The site poses a problem of mixed chemistry: a binder must cover a helical surface rich in aromatic and aliphatic side chains while accommodating the charged groups among and around them. The target is a Transposase Tn5 dimerisation domain-containing protein from a Bacteriovoracaceae bacterium, possibly just one domain of it, and the binder is an 86-residue minibinder with three helices. All structures and effects on binding described here come from computation, not experiment.

Target sequence: MIWPTKKYLHGLTSIYLKHFQRRVVMIYLFSVIAWRIYYVKHLAEAAPDEDSSLSFSEEESLVLKIENKISDDQRITIREALRFVAKMGGFNGRKSDGEPGTVSIWRGLIKLEAKVEMFRYLKEKYQF

Starting binder: DDKDDFVKRMKRLLSRFKDMLEEERENRGFSEEEKEFIDRLSELNQRMMSILDEIEEADSDTLKEKLREFARVLRSMARAAIDFLQ

Here is the predicted structure of the unmutated complex.
């Protein structure tokens, strides 16, 4: 919610200007991730049984299936996908644990992005 | 209504980012690369705003398609920011 104030922006030297430009990008990146988490959690509550494609790319869903030993011809739901992401981020997934929280989802999304990057690299390099 | 609450909250966040990006672009000397990056963020931000308008007005037949499109743009914004930092 809270962004760096305008006052922080005005105090920059050349070194601070470089750090400021990176800080703006970092704030934007964190905000976009937070928006994605809000969106996916909302969908998992409102439409848990819908296909994961409502929020996740085909590549992301494939990586999640591989990580969880699910056949690539099997469909996964948004609720399942979110829980798989959270599991990568430290969520235990016991029935008594309820739904995953923001921190585990955040950590999981970062790990998922790294794995999707590796998958794209291998796919291009080995042409599969 | 959960959809209306989502659209309203997301529009507010996107509008604040739009204002911040415009202010930064006008008040600062950016390199050509940084300026292009800011312009790309602004373009994607505006695209997300348009999709939110479509989501707000979507019927049951088109809502899923619009949600998928929104998620796609959101992932693209995150990707763009990551690439710029590398």
């Amino acid at each position: 919610m809270i962004w760096p104030t305008k006052k922080y922006l005005h105090g920059l030297t050349s070194i601070y200007l470089k750090h400021f430009q990176r800080r703006v990008v970092m704030i934007y990146l964190f905000s976009v991730i937070a928006w994605r988490i809000y969106y996916v959690k909302h969908l998992a509550e409102a439409a848990p049984d819908e296909d994961s494609s409502l929020s996740f790319s085909e590549e992301e869903s494939l990586v999640l299936k591989i990580e969880n030993k699910i056949s690539d011809d099997q469909r996964i739901t948004i609720r399942e996908a979110l829980r798989f992401v959270a599991k990568m981020g430290g969520f235990n997934g016991r029935k008594s644990d309820g739904e995953p929280g923001t921190v585990s989802i955040w950590r999981g999304l970062i790990k998922l992005e790294a794995k999707v990057e590796m998958f794209r690299y291998l796919k291009e390099k080995y042409q599969f | 209504d959960d959809k209306d609450d989502f659209v309203k909250r997301m529009k507010r966040l996107l509008s604040r980012f739009k204002d911040m990006l415009e202010e930064e672009r006008e008040n600062r000397g950016f390199s050509e690369e940084e300026k292009e990056f800011i312009d790309r963020l602004s373009e994607l931000n505006q695209r997300m705003m348009s999709i939110l308008d479509e989501i707000e007005e979507a019927d049951s037949d088109t809502l899923k398609e619009k949600l998928r499109e929104f998620a796609r743009v959101l992932r693209s914004m995150a990707r763009a920011a990551i690439d710029f930092l590398q």

Each candidate is made from the baseline, the best design so far, and compared with it. Changes always refer to the binder.

## Arg28 and Met77

Binder Arg28, in a loop, grazes target Phe20, while Met77 in helix 3 rests on target Tyr28 and Val32. What follows from p.Arg28His with p.Met77Tyr?

The candidate scores level with the baseline and is set aside. His28 lies against Phe20, and Tyr77 keeps methionine's partners while adding a backbone hydrogen bond with Tyr28. Binder Phe84 leaves target Val25, so gains and losses may cancel.

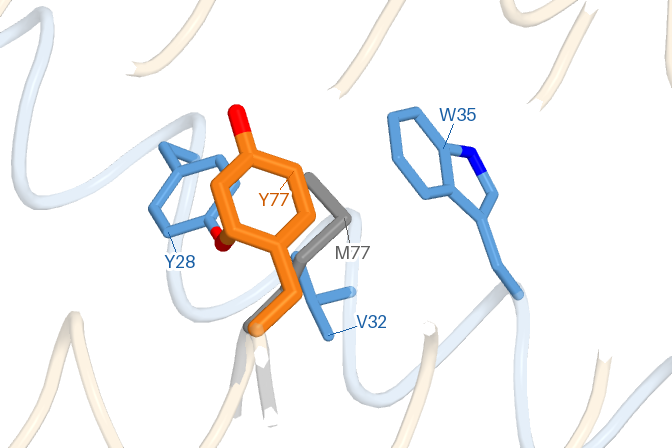
The p.Met77Tyr change beside target Tyr28, Val32 and Trp35, with the old side chain gray, the new one orange and target residues blue. In every panel, a dashed line is a polar contact in that particular model; the text counts only contacts that most of the models share.

## Leu13

Leu13, in helix 1, touches target Trp35. How does the larger aromatic side chain of p.Leu13Trp fare?

It gives a predicted gain and becomes the baseline. Trp13 retains Trp35, reaches target Tyr38 and Ile2, and hydrogen-bonds to the Ile2 backbone. The broad indole, with its NH donor, probably spans this patch better, although binder Glu34 loses its hydrogen bond to target Gln21.

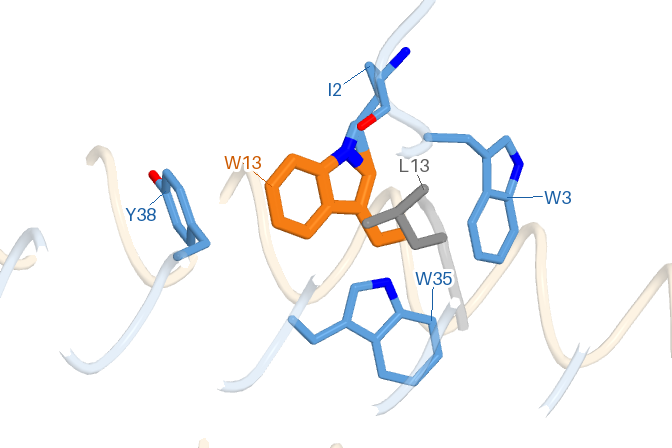
The p.Leu13Trp change with target Ile2, Trp3, Trp35 and Tyr38.

## Trp13

Trp13 now contacts target Ile2, Trp35 and Tyr38. What happens with the smaller ring of p.Trp13Phe?

This is a poorer predicted binder, so tryptophan stays. Phe13 touches target Met1, Ser31 and Trp35 but gives up Tyr38 and Ile2, and it cannot donate a side-chain hydrogen bond. Binder Phe17 also slips off target Trp3 and Trp35. Aromatic character alone seems insufficient.

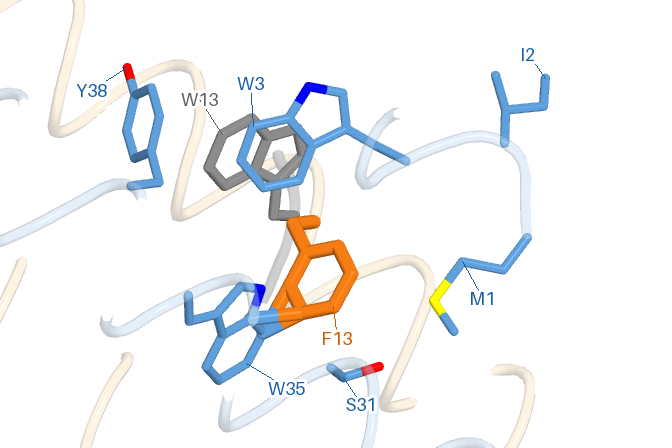
The p.Trp13Phe change with target Met1, Ile2, Ser31, Trp35 and Tyr38.

## Phe6

In helix 1, Phe6 sits against target Tyr38 and Tyr39. What does p.Phe6Arg do?

It is expected to reduce affinity and is dropped. Arg6 meets target His42 instead of the tyrosines, and binder Arg9, Met10 and Trp13 all lose their packing against Tyr38. A flexible, charged side chain probably makes a poor cover for this aromatic patch.

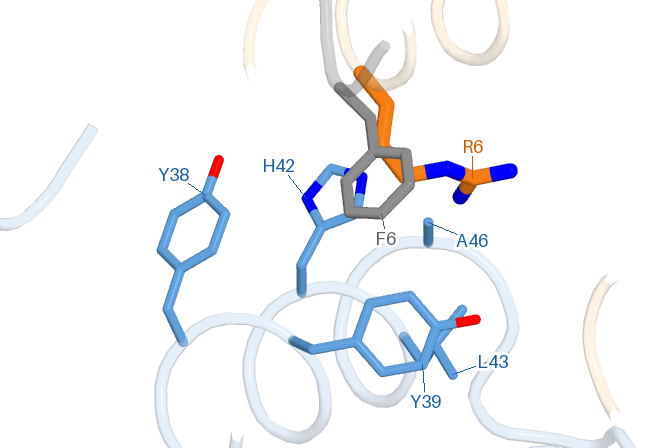
The p.Phe6Arg change with target Tyr38, Tyr39 and His42.

## Phe70 and Leu74

Along helix 3, Phe70 contacts target Tyr39, and Leu74 contacts target Trp35 and Arg36. How do p.Phe70Tyr and p.Leu74Ile perform together?

The pair scores below the baseline and is discarded. Tyr70 still touches Tyr39, with no evident partner for its hydroxyl, while Ile74 keeps Arg36 but loses Trp35. Either the added polarity or the altered branching could be responsible.

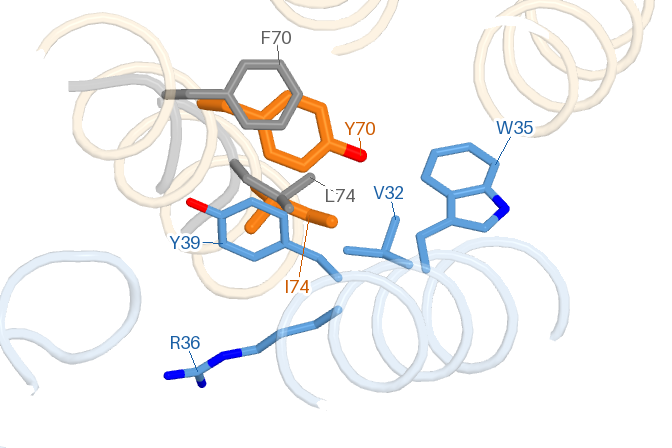
The p.Leu74Ile and p.Phe70Tyr changes with target Val32, Trp35, Arg36 and Tyr39.

## Arg16

Arg16, in helix 1, leans on target Ile2. What is the effect of p.Arg16His?

The result is a predicted loss, and arginine remains. His16 has no steady partner, perhaps because it is too short to reach the target's N-terminal segment. A salt bridge appears between binder Arg75 and target Glu60, but binder Ile82 leaves target Leu29.

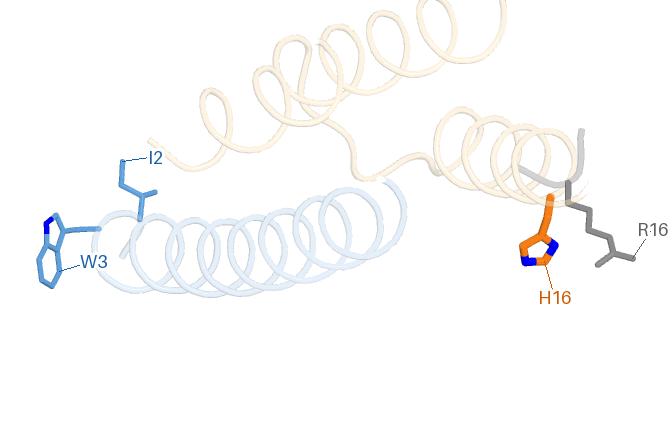
The p.Arg16His change with target Ile2 and Trp3.

## Leu67 and Ala81

In helix 3, Leu67 meets target Tyr39 through packing and a backbone hydrogen bond, and Ala81 touches target Leu29. What comes of p.Leu67Val plus p.Ala81Glu?

The candidate scores far below the baseline and is rejected. Its placement on the target is too uncertain to read contacts from. Putting a carboxylate against leucine is plausibly costly, as is shortening residue 67, but their effects cannot be separated.

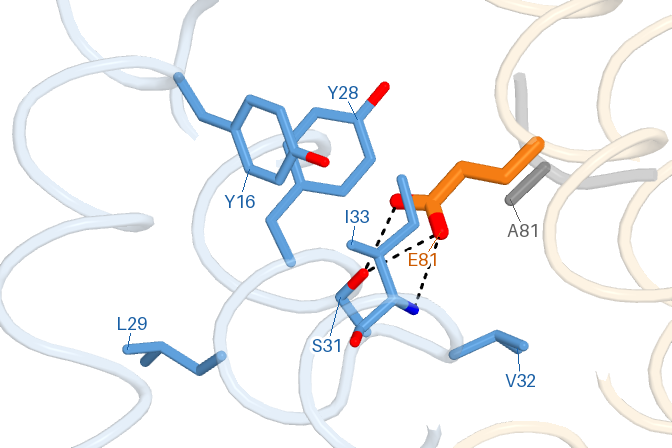
The p.Ala81Glu change with target Tyr28, Leu29, Val32 and Ile33.

## Asp2 and Arg9

Early in helix 1, Asp2 has no steady target contact, while Arg9 lies against target Tyr38 and hydrogen-bonds to it. Where do p.Asp2Glu and p.Arg9Leu leave the design?

Predicted binding is essentially unchanged, and the baseline stands. Glu2 only brushes target His42. Leu9 preserves the packing on Tyr38 without the hydrogen bond, suggesting that this bond is dispensable.

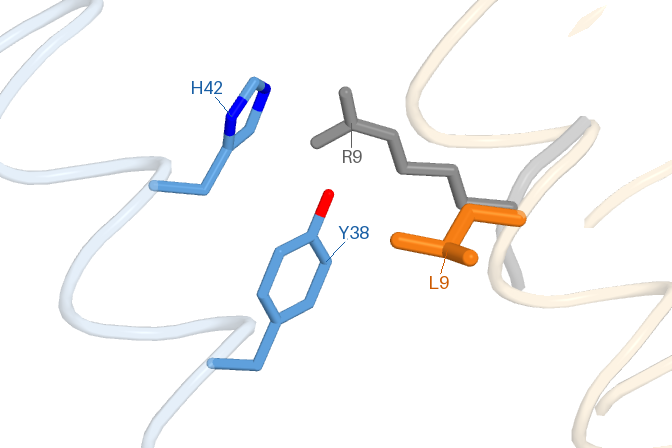
The p.Arg9Leu change with target Tyr38 and His42.

## Glu24 and Glu34

Glu24 in helix 1 touches target Val24, whereas Glu34 in helix 2 now lacks a stable partner. What if p.Glu24His and p.Glu34Arg replace both acids?

There is no clear predicted gain or loss, and neither change is kept. His24 contacts Val24 and target Tyr28, while Arg34 skims target Arg22. This end of the interface appears to tolerate a considerable shift in charge.

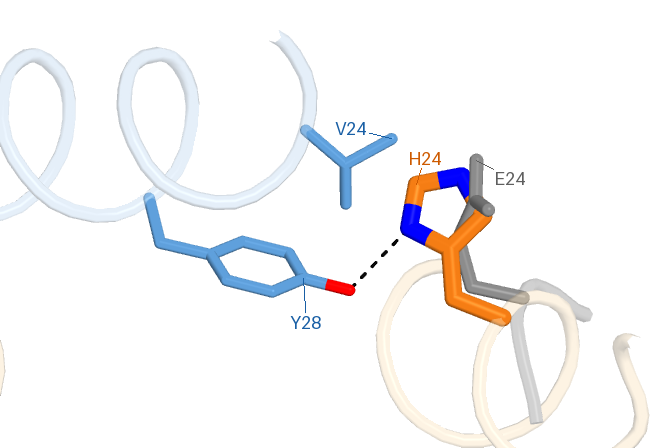
The p.Glu24His change with target Val24 and Tyr28.

## Ile82

Ile82, late in helix 3, rests on target Leu29 and Glu113. How does p.Ile82Phe compare?

It scores about the same, so isoleucine stays. Phe82 makes only glancing contact with Leu29 and target Glu117. The extra bulk apparently finds no pocket to fill.

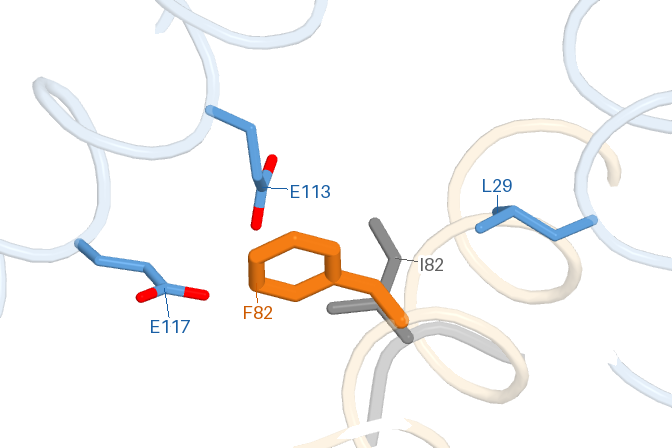
The p.Ile82Phe change with target Leu29, Glu113 and Glu117.

## Arg16 and Leu74

Arg16 contacts target Ile2, and Leu74 contacts target Trp35 and Arg36. What results from p.Arg16Lys with p.Leu74Phe?

The combination is predicted to diminish binding sharply and is abandoned. Lys16, like histidine earlier, has no steady partner. Phe74 adds target Tyr39 to leucine's contacts, yet binder Trp13 loses target Tyr38 and binder Arg68 loses target Ser53. The ring may crowd the interface, though the lysine could also contribute.

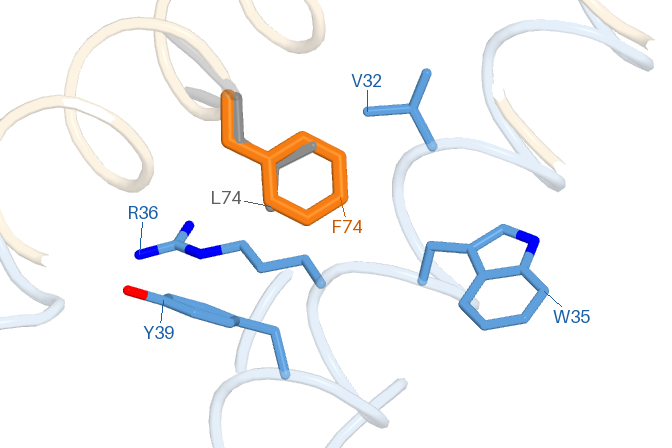
The p.Leu74Phe change with target Val32, Trp35, Arg36 and Tyr39.

## Ala78

Ala78, in helix 3, makes only faint contact with target Leu29 and Val32. What does a longer, polar side chain do in p.Ala78Gln?

It is expected to enhance affinity greatly, and the candidate becomes the baseline. Gln78 hydrogen-bonds to target Arg36. Its amide can accept a bond from the guanidinium group, probably satisfying a polar partner that alanine cannot engage. The gain comes despite binder Arg9 losing its hydrogen bond to target Tyr38.

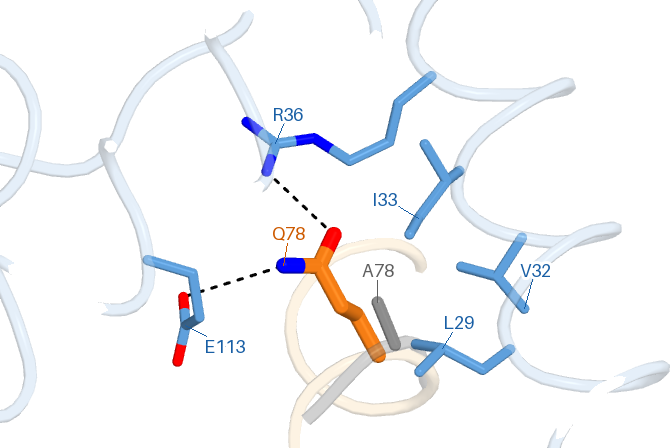
The p.Ala78Gln change with target Leu29, Val32, Ile33, Arg36 and Glu113.

## Leu74 and Leu85

In this baseline, Leu74 touches target Trp35, and Leu85, at the end of helix 3, touches target Arg22, Val25 and Met26. How do p.Leu74Pro and p.Leu85Tyr fare?

They bring a large predicted loss and are not retained. Pro74 still meets Trp35, and Tyr85 keeps Val25 and Met26 but loses Arg22. Contacts shift elsewhere too, with binder Phe17 leaving Trp35. Proline lacks the backbone NH that a helix needs, making distortion a likely cause, although the tyrosine is not tested alone.

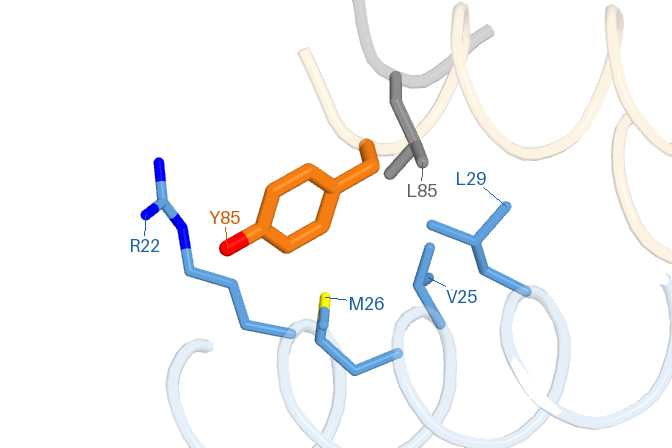
The p.Leu85Tyr change with target Arg22, Val25, Met26 and Leu29.

## Phe6 and Glu24

Phe6 now lies against target Tyr38, Tyr39 and His42, while Glu24 grazes target Val24 and Tyr28. What do p.Phe6Leu and p.Glu24Asp do together?

The candidate is a better predicted binder, and both changes enter the baseline. Leu6 keeps all of phenylalanine's partners, and Asp24 hydrogen-bonds to Tyr28. Binder Arg28 also settles against target Phe20 and Val24, with a backbone hydrogen bond to target Gln21. The shorter acid may suit the tyrosine better, but the credit belongs to the pair.

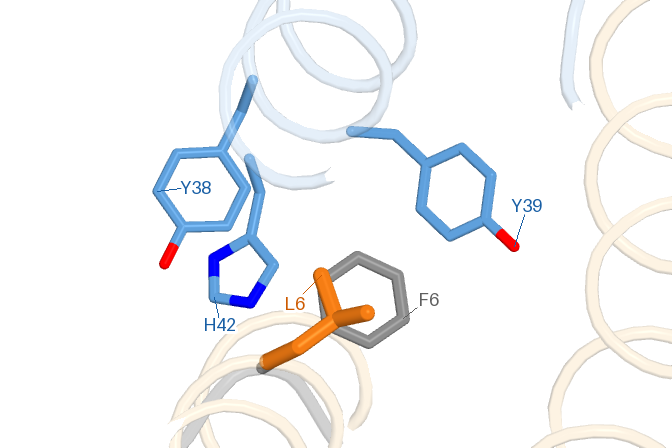
The p.Phe6Leu change with target Tyr38, Tyr39 and His42.

## Gly29 and Arg79

Loop residue Gly29 brushes target Gln21. Arg79 in helix 3 forms salt bridges with target Glu113 and Glu117, close to the like charge of target Arg120. What follows from p.Gly29Glu and p.Arg79Lys?

The candidate roughly matches the baseline and is passed over. Glu29 gains a backbone hydrogen bond with Gln21 as binder Arg28 loses its own. Lys79 forfeits the salt bridges and stays near Arg120. Those bridges may be worth little, or the other change may offset their loss.

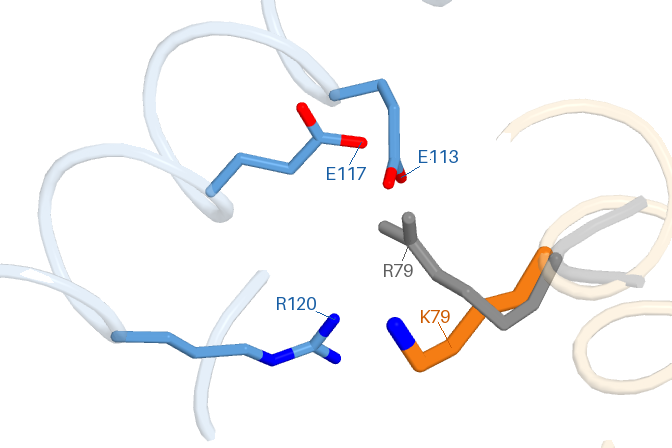
The p.Arg79Lys change with target Glu113, Glu117 and Arg120.

## Trp13 and Leu74

Trp13 currently touches target Trp35 and Tyr38, and Leu74 touches target Trp35, Arg36 and Tyr39. What happens with p.Trp13Leu and p.Leu74Ile?

Predicted affinity hardly moves, and the baseline is retained. Leu13 loses Tyr38 and Ile74 loses Trp35, while binder Met10 picks up Tyr38 and binder Phe17 gains target Ser31. Neighbours may compensate, and Trp13 has already lost its Ile2 contact in this baseline. Tryptophan's earlier advantage thus seems to depend on context, and isoleucine at 74 is not always costly.

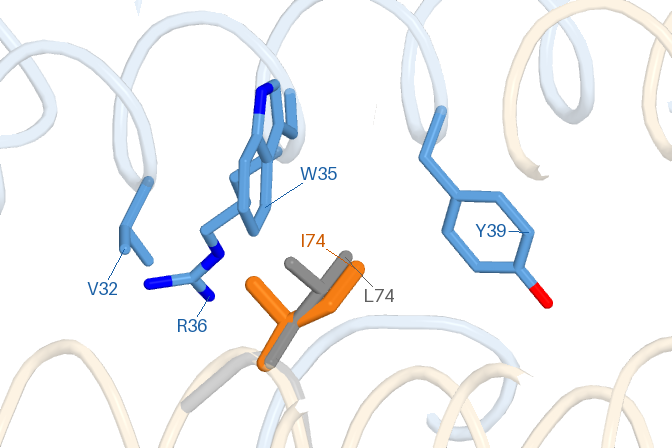
The p.Leu74Ile change with target Val32, Trp35, Arg36 and Tyr39.

## Gln86

The binder's C-terminal Gln86 just reaches target Glu117. What does the positive charge of p.Gln86Arg do?

It scores on a par with the baseline, so glutamine stays. Arg86 forms a salt bridge with Glu117, but at a probably mobile chain end, competition from water may leave little net benefit.

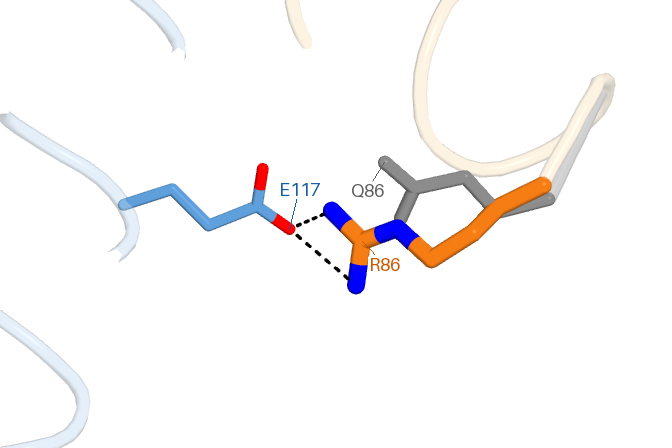
The p.Gln86Arg change with target Glu117.

## Arg68

Arg68, in helix 3, lies along target Ser53 and Leu54. How does p.Arg68Thr compare?

The predicted effect is negligible, and the change is not adopted. Thr68 keeps only light contact with both residues, which suggests that arginine's packing here contributes little.

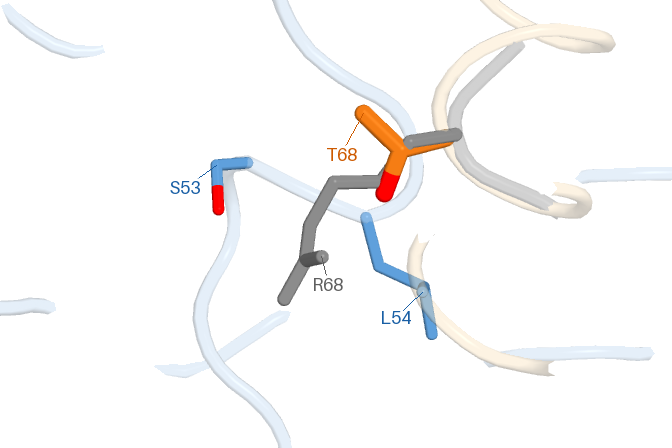
The p.Arg68Thr change with target Ser53 and Leu54.

## What the target asks of a binder

The best design overall carries p.Phe6Leu, p.Leu13Trp, p.Glu24Asp and p.Ala78Gln. It scores far above the starting binder, and its interface is modelled with confidence.

Final binder: DDKDDLVKRMKRWLSRFKDMLEEDRENRGFSEEEKEFIDRLSELNQRMMSILDEIEEADSDTLKEKLREFARVLRSMQRAAIDFLQ

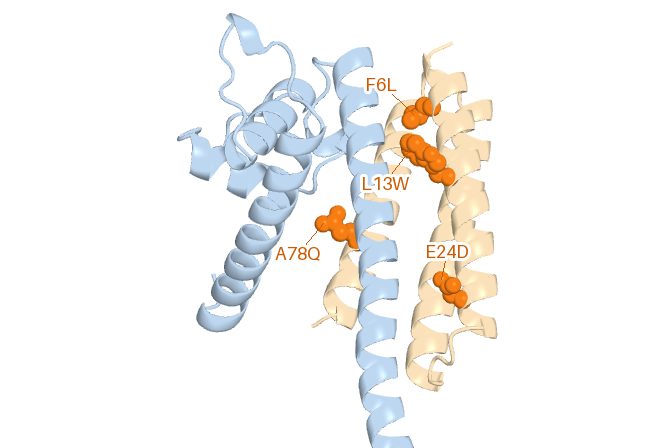
The whole final complex, with the target pale blue, the binder pale orange and side chains that differ from the start as orange spheres.

The predictions favor a broad nonpolar face over target Tyr28, Trp35, Tyr38 and Tyr39. Binder positions 6, 10, 13, 14 and 17 supply it from helix 1, and 67, 70, 74 and 77 from helix 3. Leucine or phenylalanine suits position 6, and leucine is the safest choice at 74. Tryptophan is favored at 13, though leucine with Ile74 matches it in the later background. Further along, binder Ala81, Ile82, Phe84 and Leu85 cover the patch formed by target Val25, Met26 and Leu29.

Within this face, the predictions favor well-placed hydrogen-bond acceptors. Glutamine at 78, reaching target Arg36, has the strongest support. Aspartate at 24, reaching target Tyr28, helps in a candidate that also carries Leu6. Arginine is preferred at 16, while the tested changes to peripheral charges at 68, 79 and 86 make little predicted difference.

The predictions argue against arginine at 6, phenylalanine at 13 and histidine at 16. With less certainty, because each comes paired with another change, they also discourage valine at 67, tyrosine at 70 or 85, lysine at 16, glutamate at 81, and phenylalanine or proline at 74.